# Side-chain replacements in a nanobody against an ASCH domain-containing protein

This site on an ASCH domain-containing protein posed a mixed chemical problem: tyrosines, leucine and methionine lay among acidic and basic side chains, so a binder had to cover nonpolar surface without stranding charges away from water. All structures and outcomes here came from computation, not experiment.

Target sequence: MKYNMNLNNGPFKSIKNGTKVIELRLNDEKRKLLKVGDEIEFTNRDTNEKLLVDIINLYNYASFDELYKHFDKIEMGYTADEVADPKDMETYYSKEEQEKYGVLGIKIKVKSRR

Starting nanobody: QWQLVESGGGLVQAGGSLRLSCTASGFTFSSFWMGWYRQTAGNEREWVAFIYRGGGTDYADSVKGRFTISRDNAKNTVYLQMNSLKPEDTAVYYCAAEAPGGDGTDDGRGRYWGQGTPVTVSS

Folding the sequences together gives this model.
């Protein structure tokens, strides 16, 4: 199955260059459909570039507070001189939304595309 | 309530320089990634430059070597120094803020935008 998702330019480039391998989302109704072996086509919302990835693994947690304990900051898309803080995700997904749906770490592998 | 206010736009001759500023309020500026974007009439907005909270930078190919993004966390301000300006740099320039780690949800929420500052580069 192939899904379409959007990314801001920063995370998109980190996935493209192979440093970010864990995508962070709510485990909402759309994400509950994802399975290991499915594909995601990311669209860079700022440049319209597309990037195809395979889903390698899926990790479900109650909150980003919990999820952040399990992954390295570089894997999640932070730079080496940043501190990964799960509160950063609250600008995208409120604590109430996280409690309602849970959160999902999506481990991905880039497929070659021109 | 958050706010981003751009300034420093105007009319300049090709080959000239401008410095844009974007001052933030209502959120913890030092915790955010900051970017500059531009839009010409009838076209989609395009990314120009980006600065991580730790100071790392990135640029669109069309502006590399001519534009420099920087930030001053004490002043809650991000800058875009634009040198060697070309007529094709004519656009409305917007600053934006987004939190690190965020993937920019399918609907684009969690990104804050300014109202823009116009730049015109005459030949």
């Amino acid at each position: 199955m192939k899904y379409n998702m959007n990314l801001n330019n920063g995370p998109f480039k980190s996935i493209k260059n192979g440093t970010k391998v864990i995508e962070l989302r709510l485990n909402d109704e759309k994400r509950k459909l994802l399975k290991v072996g499915d594909e995601i086509e990311f669209t860079n919302r700022d440049t319209n570039e597309k990037l195809l990835v395979d889903i390698i693994n899926l990790y479900n947690y109650a909150s980003f507070d919990e999820l952040y304990k399990h992954f390295d900051k570089i894997e999640m898309g932070y730079t080496a001189d940043e501190v990964a803080d799960p509160k950063d995700m609250e600008t995208y997904y409120s604590k109430e939304e996280q409690e309602k749906y849970g959160v999902l770490g999506i481990k991905i592998k880039v497929k070659s595309r021109r | 309530q958050w706010q981003l206010v751009e300034s420093g736009g105007g009319l300049v001759q090709a080959g000239g320089s401008l410095r844009l500023s974007c001052t933030a309020s209502g959120f913890t500026f030092s915790s955010f990634w900051m970017g500059w974007y531009r839009q010409t009439a009838g076209n989609e907005r395009e990314w120009v430059a980006f600065i991580y909270r730790g100071g790392g930078t990135d640029y669109a190919d069309s502006v590399k070597g001519r534009f420099t993004i920087s930030r001053d966390n004490a002043k809650n301000t991000v800058y875009l120094q634009m040198n060697s300006l070309k007529p094709e740099d004519t656009a409305v320039y917007y600053c934006a803020a987004e939190a690190p780690g965020g993937d920019g949800t399918d609907d684009g929420r969690g990104r804050y935008w300014g109202q823009g500052t116009p730049v015109t580069v005459s030949s």

Numbering runs sequentially along each chain, without an antibody scheme. Each mutant was built on the running best.

## D103M and G110W

In the binder's CDR3 loop, Asp103 paired with target Lys20, while Gly110 grazed target Thr91 and Tyr92. Carrying D103M and G110W, the binder was predicted to bind much as before, so the start was kept. Met103 packed against target Leu24, Met89 and Tyr92, and Trp110 against Thr91 and Tyr92. New packing may have offset the lost salt bridge.

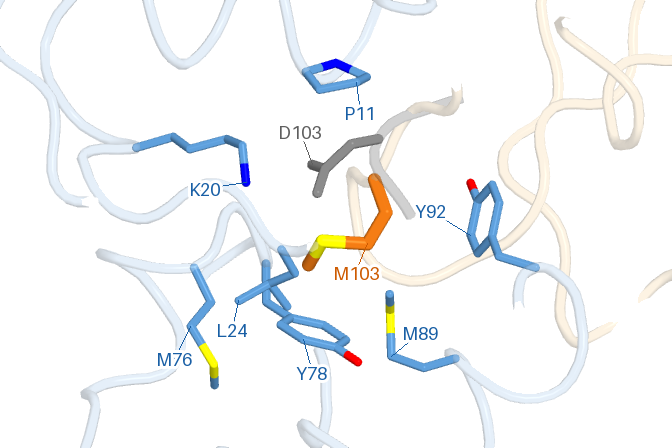
D103M near target Lys20, Leu24, Met89 and Tyr92, with the old side chain gray, the new one orange and target residues blue. In every panel, a dashed line is a polar contact in that particular model; some don't hold up in repeat predictions, and the text doesn't count them.

## Y112N

Binder Tyr112, in CDR3, only brushed target Thr91. Swapped into the running best, Y112N boosted predicted binding and was carried forward. Asn112 made no lasting contact, and although binder Tyr37 gained a hydrogen bond to target Asn9, other contacts disappeared, leaving no clear explanation.

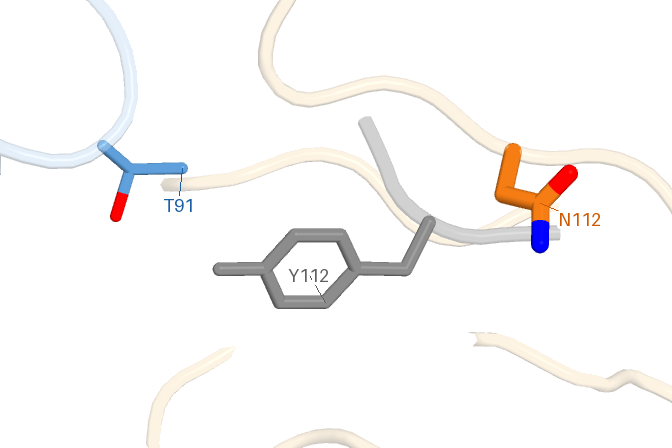
Y112N beside target Thr91.

## R53L and D107W

Arg53, in the binder's CDR2, formed salt bridges with target Glu82 and Asp88; Asp107 in CDR3 scarcely reached target Arg45. The double mutant lost much of its predicted affinity. It could not be placed reliably on the target, so contacts offered no explanation.

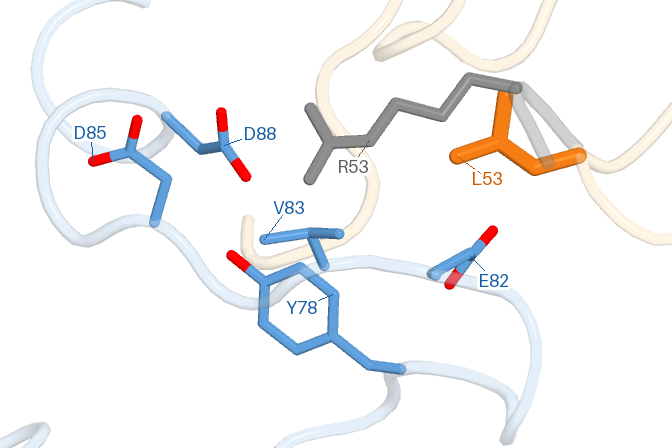
R53L near target Glu82, Val83 and Asp88.

## D103H

In the running best, binder Asp103 now paired with target Arg25 and hydrogen-bonded to Tyr93. For D103H, computed binding was down. Histidine lay against target Leu24, Met89 and Tyr92 without those polar links, which its packing apparently could not repay.

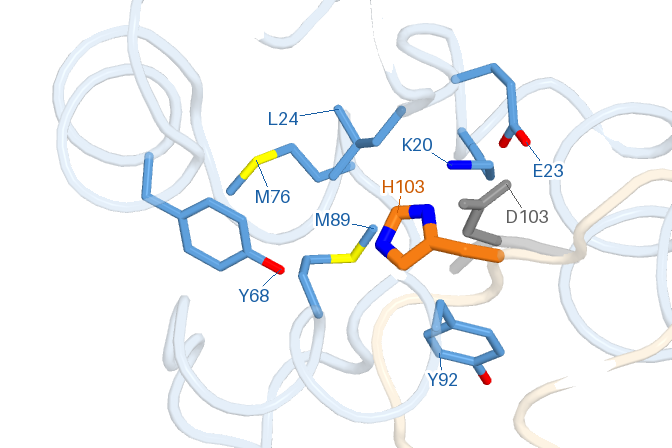
D103H among target Leu24, Met89 and Tyr92.

## E98L and G104E

In CDR3, Glu98 hydrogen-bonded to the backbone of target Gly10, and the Gly104 backbone to target Arg25. With E98L and G104E, modelled binding appeared greatly diminished. Leu98 hardly reached target Asn8, while Glu104 gained a salt bridge to target Arg45. Lost hydrogen bonds or lost glycine flexibility may have outweighed that gain.

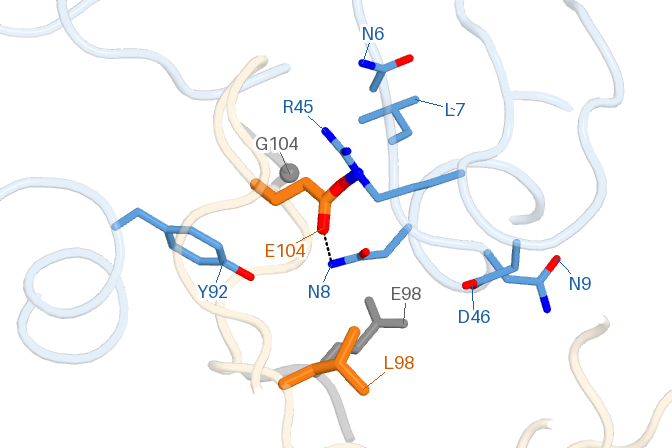
G104E and E98L near target Asn8, Arg45 and Tyr92.

## A99G

Binder Ala99 rested against target Thr91 and Tyr92. Judged against the running best, A99G conferred far weaker predicted binding. Glycine kept the backbone hydrogen bond to Tyr92 but lost the packing, suggesting that the methyl group filled useful space and perhaps steadied CDR3.

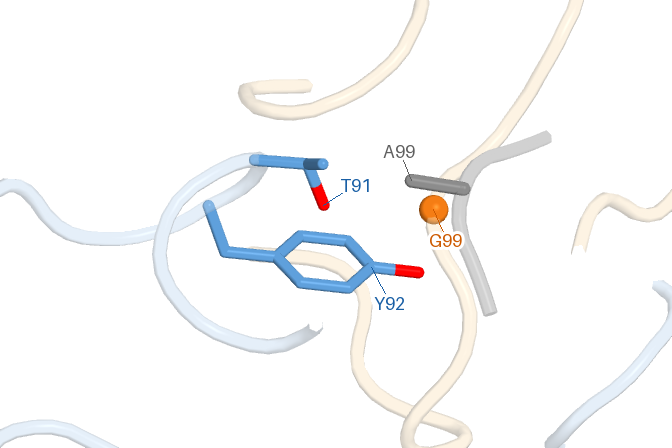
A99G beside target Thr91 and Tyr92.

## R109M

Arg109 in CDR3 paired with target Glu97 and hydrogen-bonded to the target's Tyr92 backbone. With R109M, the binder was expected to bind about as before, and arginine stayed. Methionine lost both links and merely skimmed target Arg45. Those links probably added little overall, as often happens when water competes for charged groups.

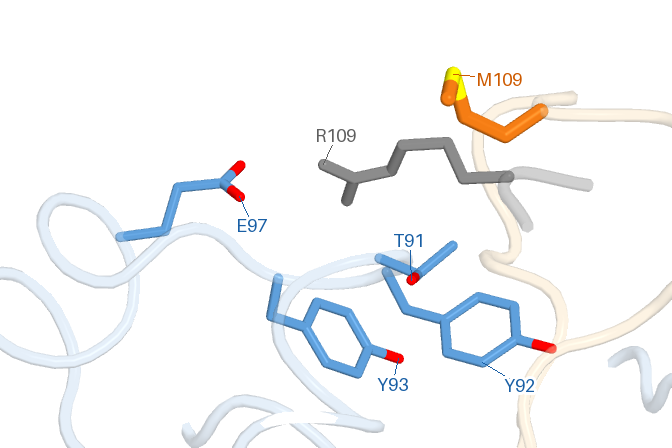
R109M near target Tyr92 and Glu97.

## G102L

Gly102 in CDR3 lightly touched target Pro11, Lys20 and Glu23. Introduced into the running best, G102L impaired predicted binding. Leucine reached target Met76, Gly77 and Tyr78, and its backbone hydrogen-bonded to Lys20. The added contacts did not explain the loss; perhaps the loop needed glycine's conformational freedom.

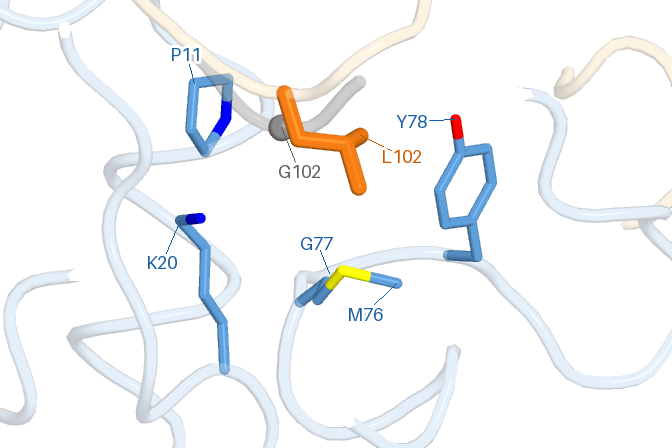
G102L near target Lys20, Met76, Gly77 and Tyr78.

## P100H and G102W

Binder Pro100 sat against target Asp88, while Gly102 made only its glancing contacts. The double mutant lost computed affinity heavily. His100 packed against target Tyr78 and Asp88, and Trp102 against Gly77 and Tyr78. Two bulky rings may have distorted CDR3, though their effects could not be separated.

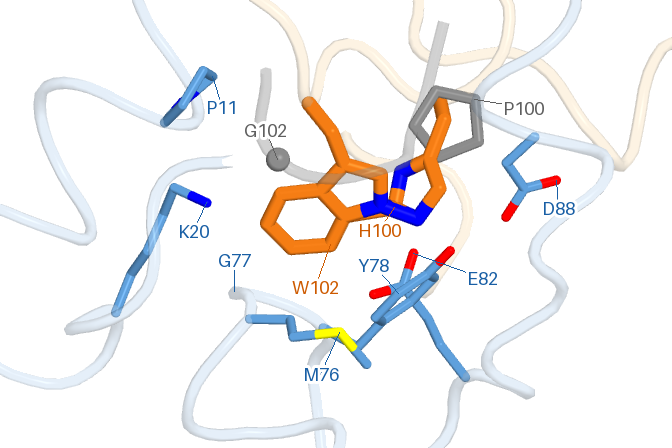
G102W and P100H near target Gly77, Tyr78 and Asp88.

## R53F

Besides its two salt bridges, binder Arg53 hydrogen-bonded to the backbone of target Val83. The prediction for R53F was essentially flat, and arginine was retained. Phenylalanine lay against target Asp81 and Glu82, so ring packing may have compensated for the lost charge pairs.

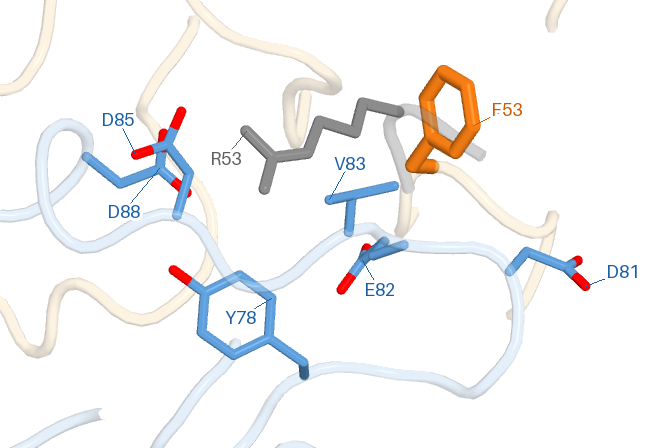
R53F near target Asp81, Glu82 and Asp88.

## G56S

Gly56 in CDR2 had no lasting contact with the target. In the presence of G56S, modelled binding appeared enhanced, and serine joined the running best. It touched target Thr79 and hydrogen-bonded to Asp81 through both backbone and side chain. A small hydroxyl donor plausibly suited this acidic patch.

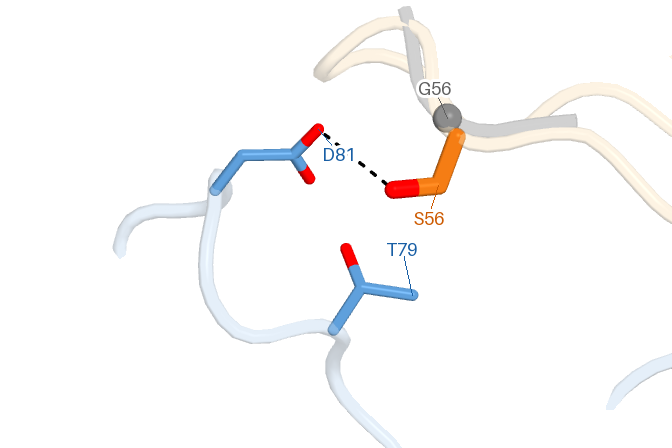
G56S beside target Thr79 and Asp81.

## T105P

Thr105 in CDR3 leaned on target Tyr92 and Tyr93, its backbone hydrogen-bonding to Arg45. Against the running best, T105P conferred little predicted change and was set aside. Proline kept only the Tyr93 contact; added rigidity may have balanced the losses.

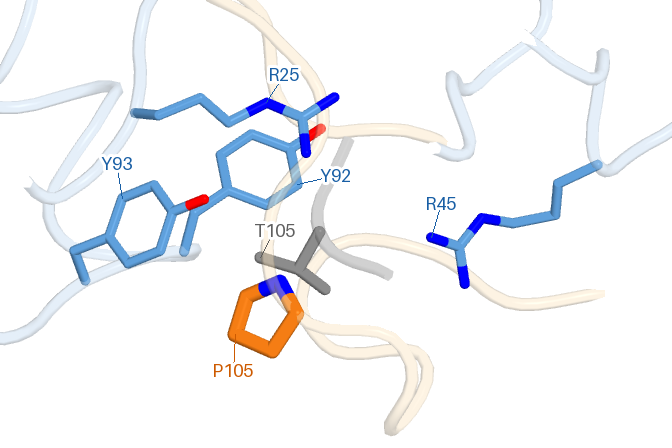
T105P near target Arg45, Tyr92 and Tyr93.

## D103F and R109Q

Binder Asp103 and Arg109 formed salt bridges with target Arg25 and Glu97, respectively. Given D103F and R109Q, the binder was predicted to bind far less readily. Phe103 contacted target Leu24, Met89 and Tyr92, while Gln109 just grazed Tyr92. The earlier tolerance of R109M cast suspicion on Phe103, but neither replacement was tested alone.

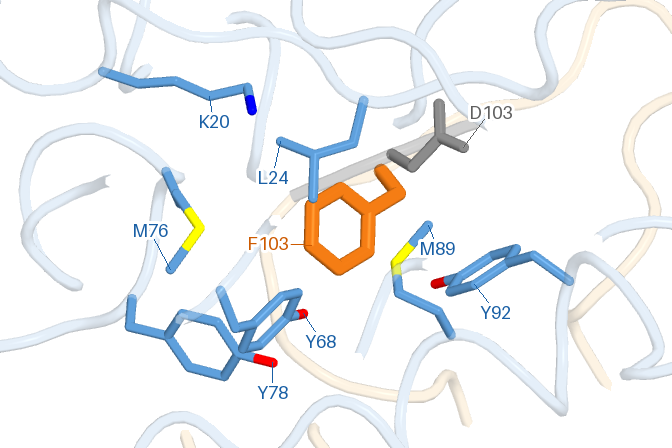
D103F among target Leu24, Met89 and Tyr92.

## R53V and G101F

Binder Arg53 still paired with target Glu82 and Asp88, while Gly101 in CDR3 lay loosely among target residues including Leu24, Tyr78 and Met89. Put into the running best together, R53V and G101F severely impaired predicted binding. Val53 kept contact with Glu82 but formed no salt bridge, and Phe101 pressed against target Leu24, Tyr78, Asp88 and Met89. Binder Ser56 also lost its backbone hydrogen bond to target Asp81. Weaker CDR2 anchoring, an oversized ring at position 101, or both could have been responsible.

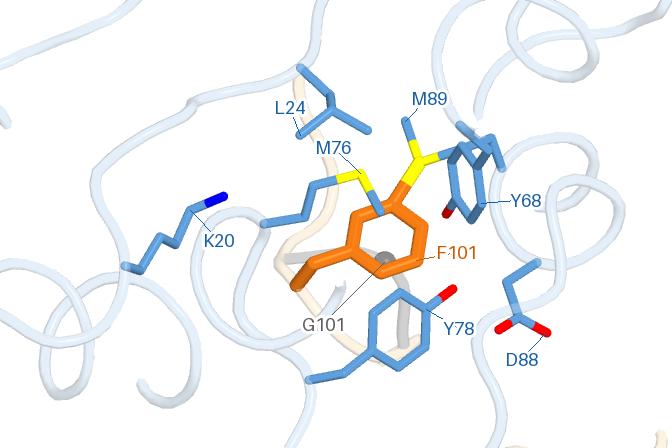
G101F among target Leu24, Tyr78, Asp88 and Met89.

## D103I

Binder Asp103 engaged target Arg25 and Tyr93 but also sat near the like-charged target Glu23. The D103I mutant lost computed affinity. Isoleucine packed broadly, including against target Leu24, Met89 and Tyr92. Losing the carboxylate's partners probably cost more than this packing and the relieved repulsion returned.

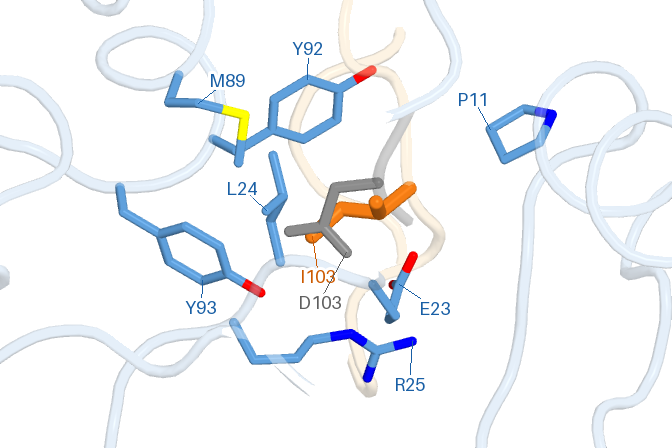
D103I near target Glu23, Leu24, Arg25, Met89, Tyr92 and Tyr93.

## G101P and T105P

In CDR3, Gly101 only skimmed the surface around target Leu24, Tyr78 and Met89, while Thr105 rested on target Tyr92 and Tyr93. For G101P with T105P, predicted binding was up, and both were carried forward. Pro101 settled against target Leu24, Gly77, Tyr78 and Met89, and Pro105 kept both tyrosine contacts and the backbone hydrogen bond to target Arg45. T105P alone had changed little in the same background, which pointed to Pro101, by itself or in concert with Pro105. Its compact ring plausibly filled a largely nonpolar space while stiffening the loop.

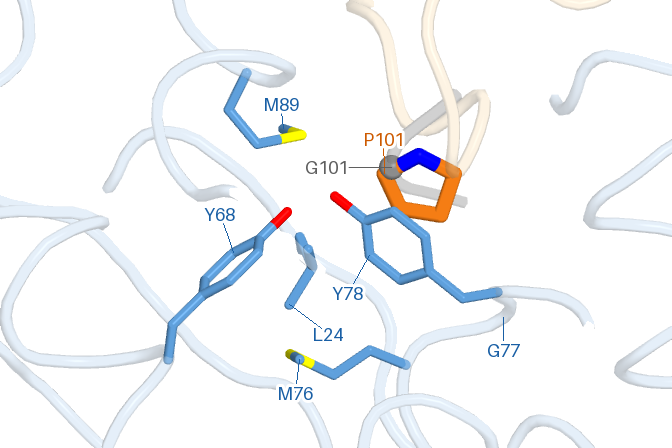
G101P among target Leu24, Gly77, Tyr78 and Met89.

## D58A and P100L

Asp58 in CDR2 formed a salt bridge with target Lys13, and Pro100 in CDR3 lay against target Tyr78 and Asp88. In the presence of D58A and P100L, modelled binding appeared greatly diminished. Ala58 held no persistent contact, while Leu100 touched target Asp88, Met89 and Tyr92 but no longer Tyr78. Next to it, binder Ala99 lost its backbone hydrogen bond to Tyr92. Either the missing salt bridge or a shifted loop could have accounted for the decline.

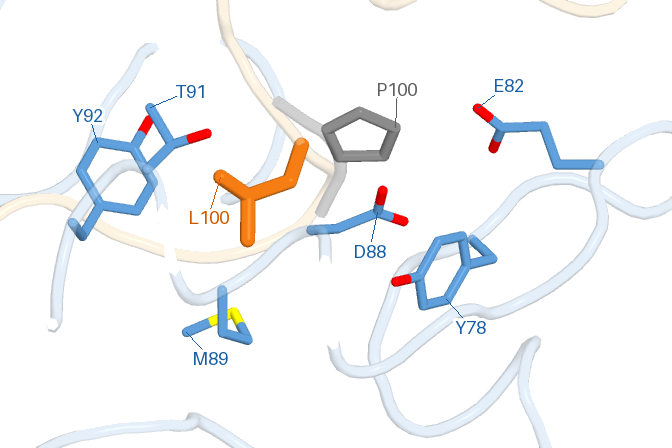
P100L near target Tyr78, Asp88, Met89 and Tyr92.

## G56S, G101P, T105P and Y112N together

The best design of the series carried these four replacements. It was predicted to bind far better than the starting nanobody, and its interface was modelled with confidence.

Final nanobody: QWQLVESGGGLVQAGGSLRLSCTASGFTFSSFWMGWYRQTAGNEREWVAFIYRGGSTDYADSVKGRFTISRDNAKNTVYLQMNSLKPEDTAVYYCAAEAPPGDGPDDGRGRNWGQGTPVTVSS

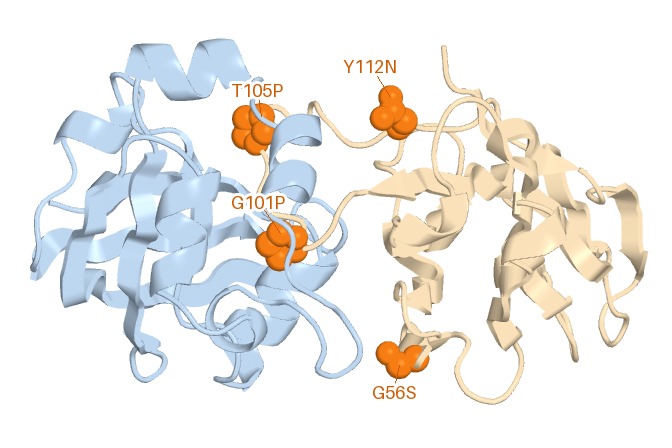
The final complex, with the target pale blue, the binder pale orange and the side chains from G56S, G101P, T105P and Y112N as orange spheres.

## What the predictions favored

CDR3 carried most of the interface, and the predictions favored compact side chains at its positions 99 to 102. Ala99 lay against target Thr91 and Tyr92, Pro100 against Tyr78 and Asp88, and Pro101 against Leu24, Tyr78 and Met89, while position 102 did best as glycine. Binder position 105 accepted threonine or proline beside target Tyr93. Asparagine was preferred to tyrosine at binder position 112, for no evident reason in the contacts.

Polar links surrounded this packing. The predictions favored aspartate at binder position 103, where it paired with target Lys20 or Arg25 depending on the model; methionine matched it only in a mutant that also carried G110W. Binder Asp106 paired with target Arg25 and Arg31, and framework Tyr37, Glu44 and Trp47 reached the target around Asp46 and Asn48, though none of these was varied. In CDR2, position 53 took arginine or phenylalanine against target Glu82, and Asp58 paired with target Lys13. Serine was favored at binder position 56, although its hydrogen bonds to target Asp81 were not evident in the final model.

The predictions argued against removing the methyl group of binder Ala99, putting leucine at position 102, or trading Asp103 for histidine or isoleucine. Larger residues at positions 100, 101 and 104 and aliphatic ones at 53, 58 and 98 were also suspect, though seen only in double mutants. Overall, they favored a binder that fitted the nonpolar patch with small, rigid side chains and kept its charged partners around it.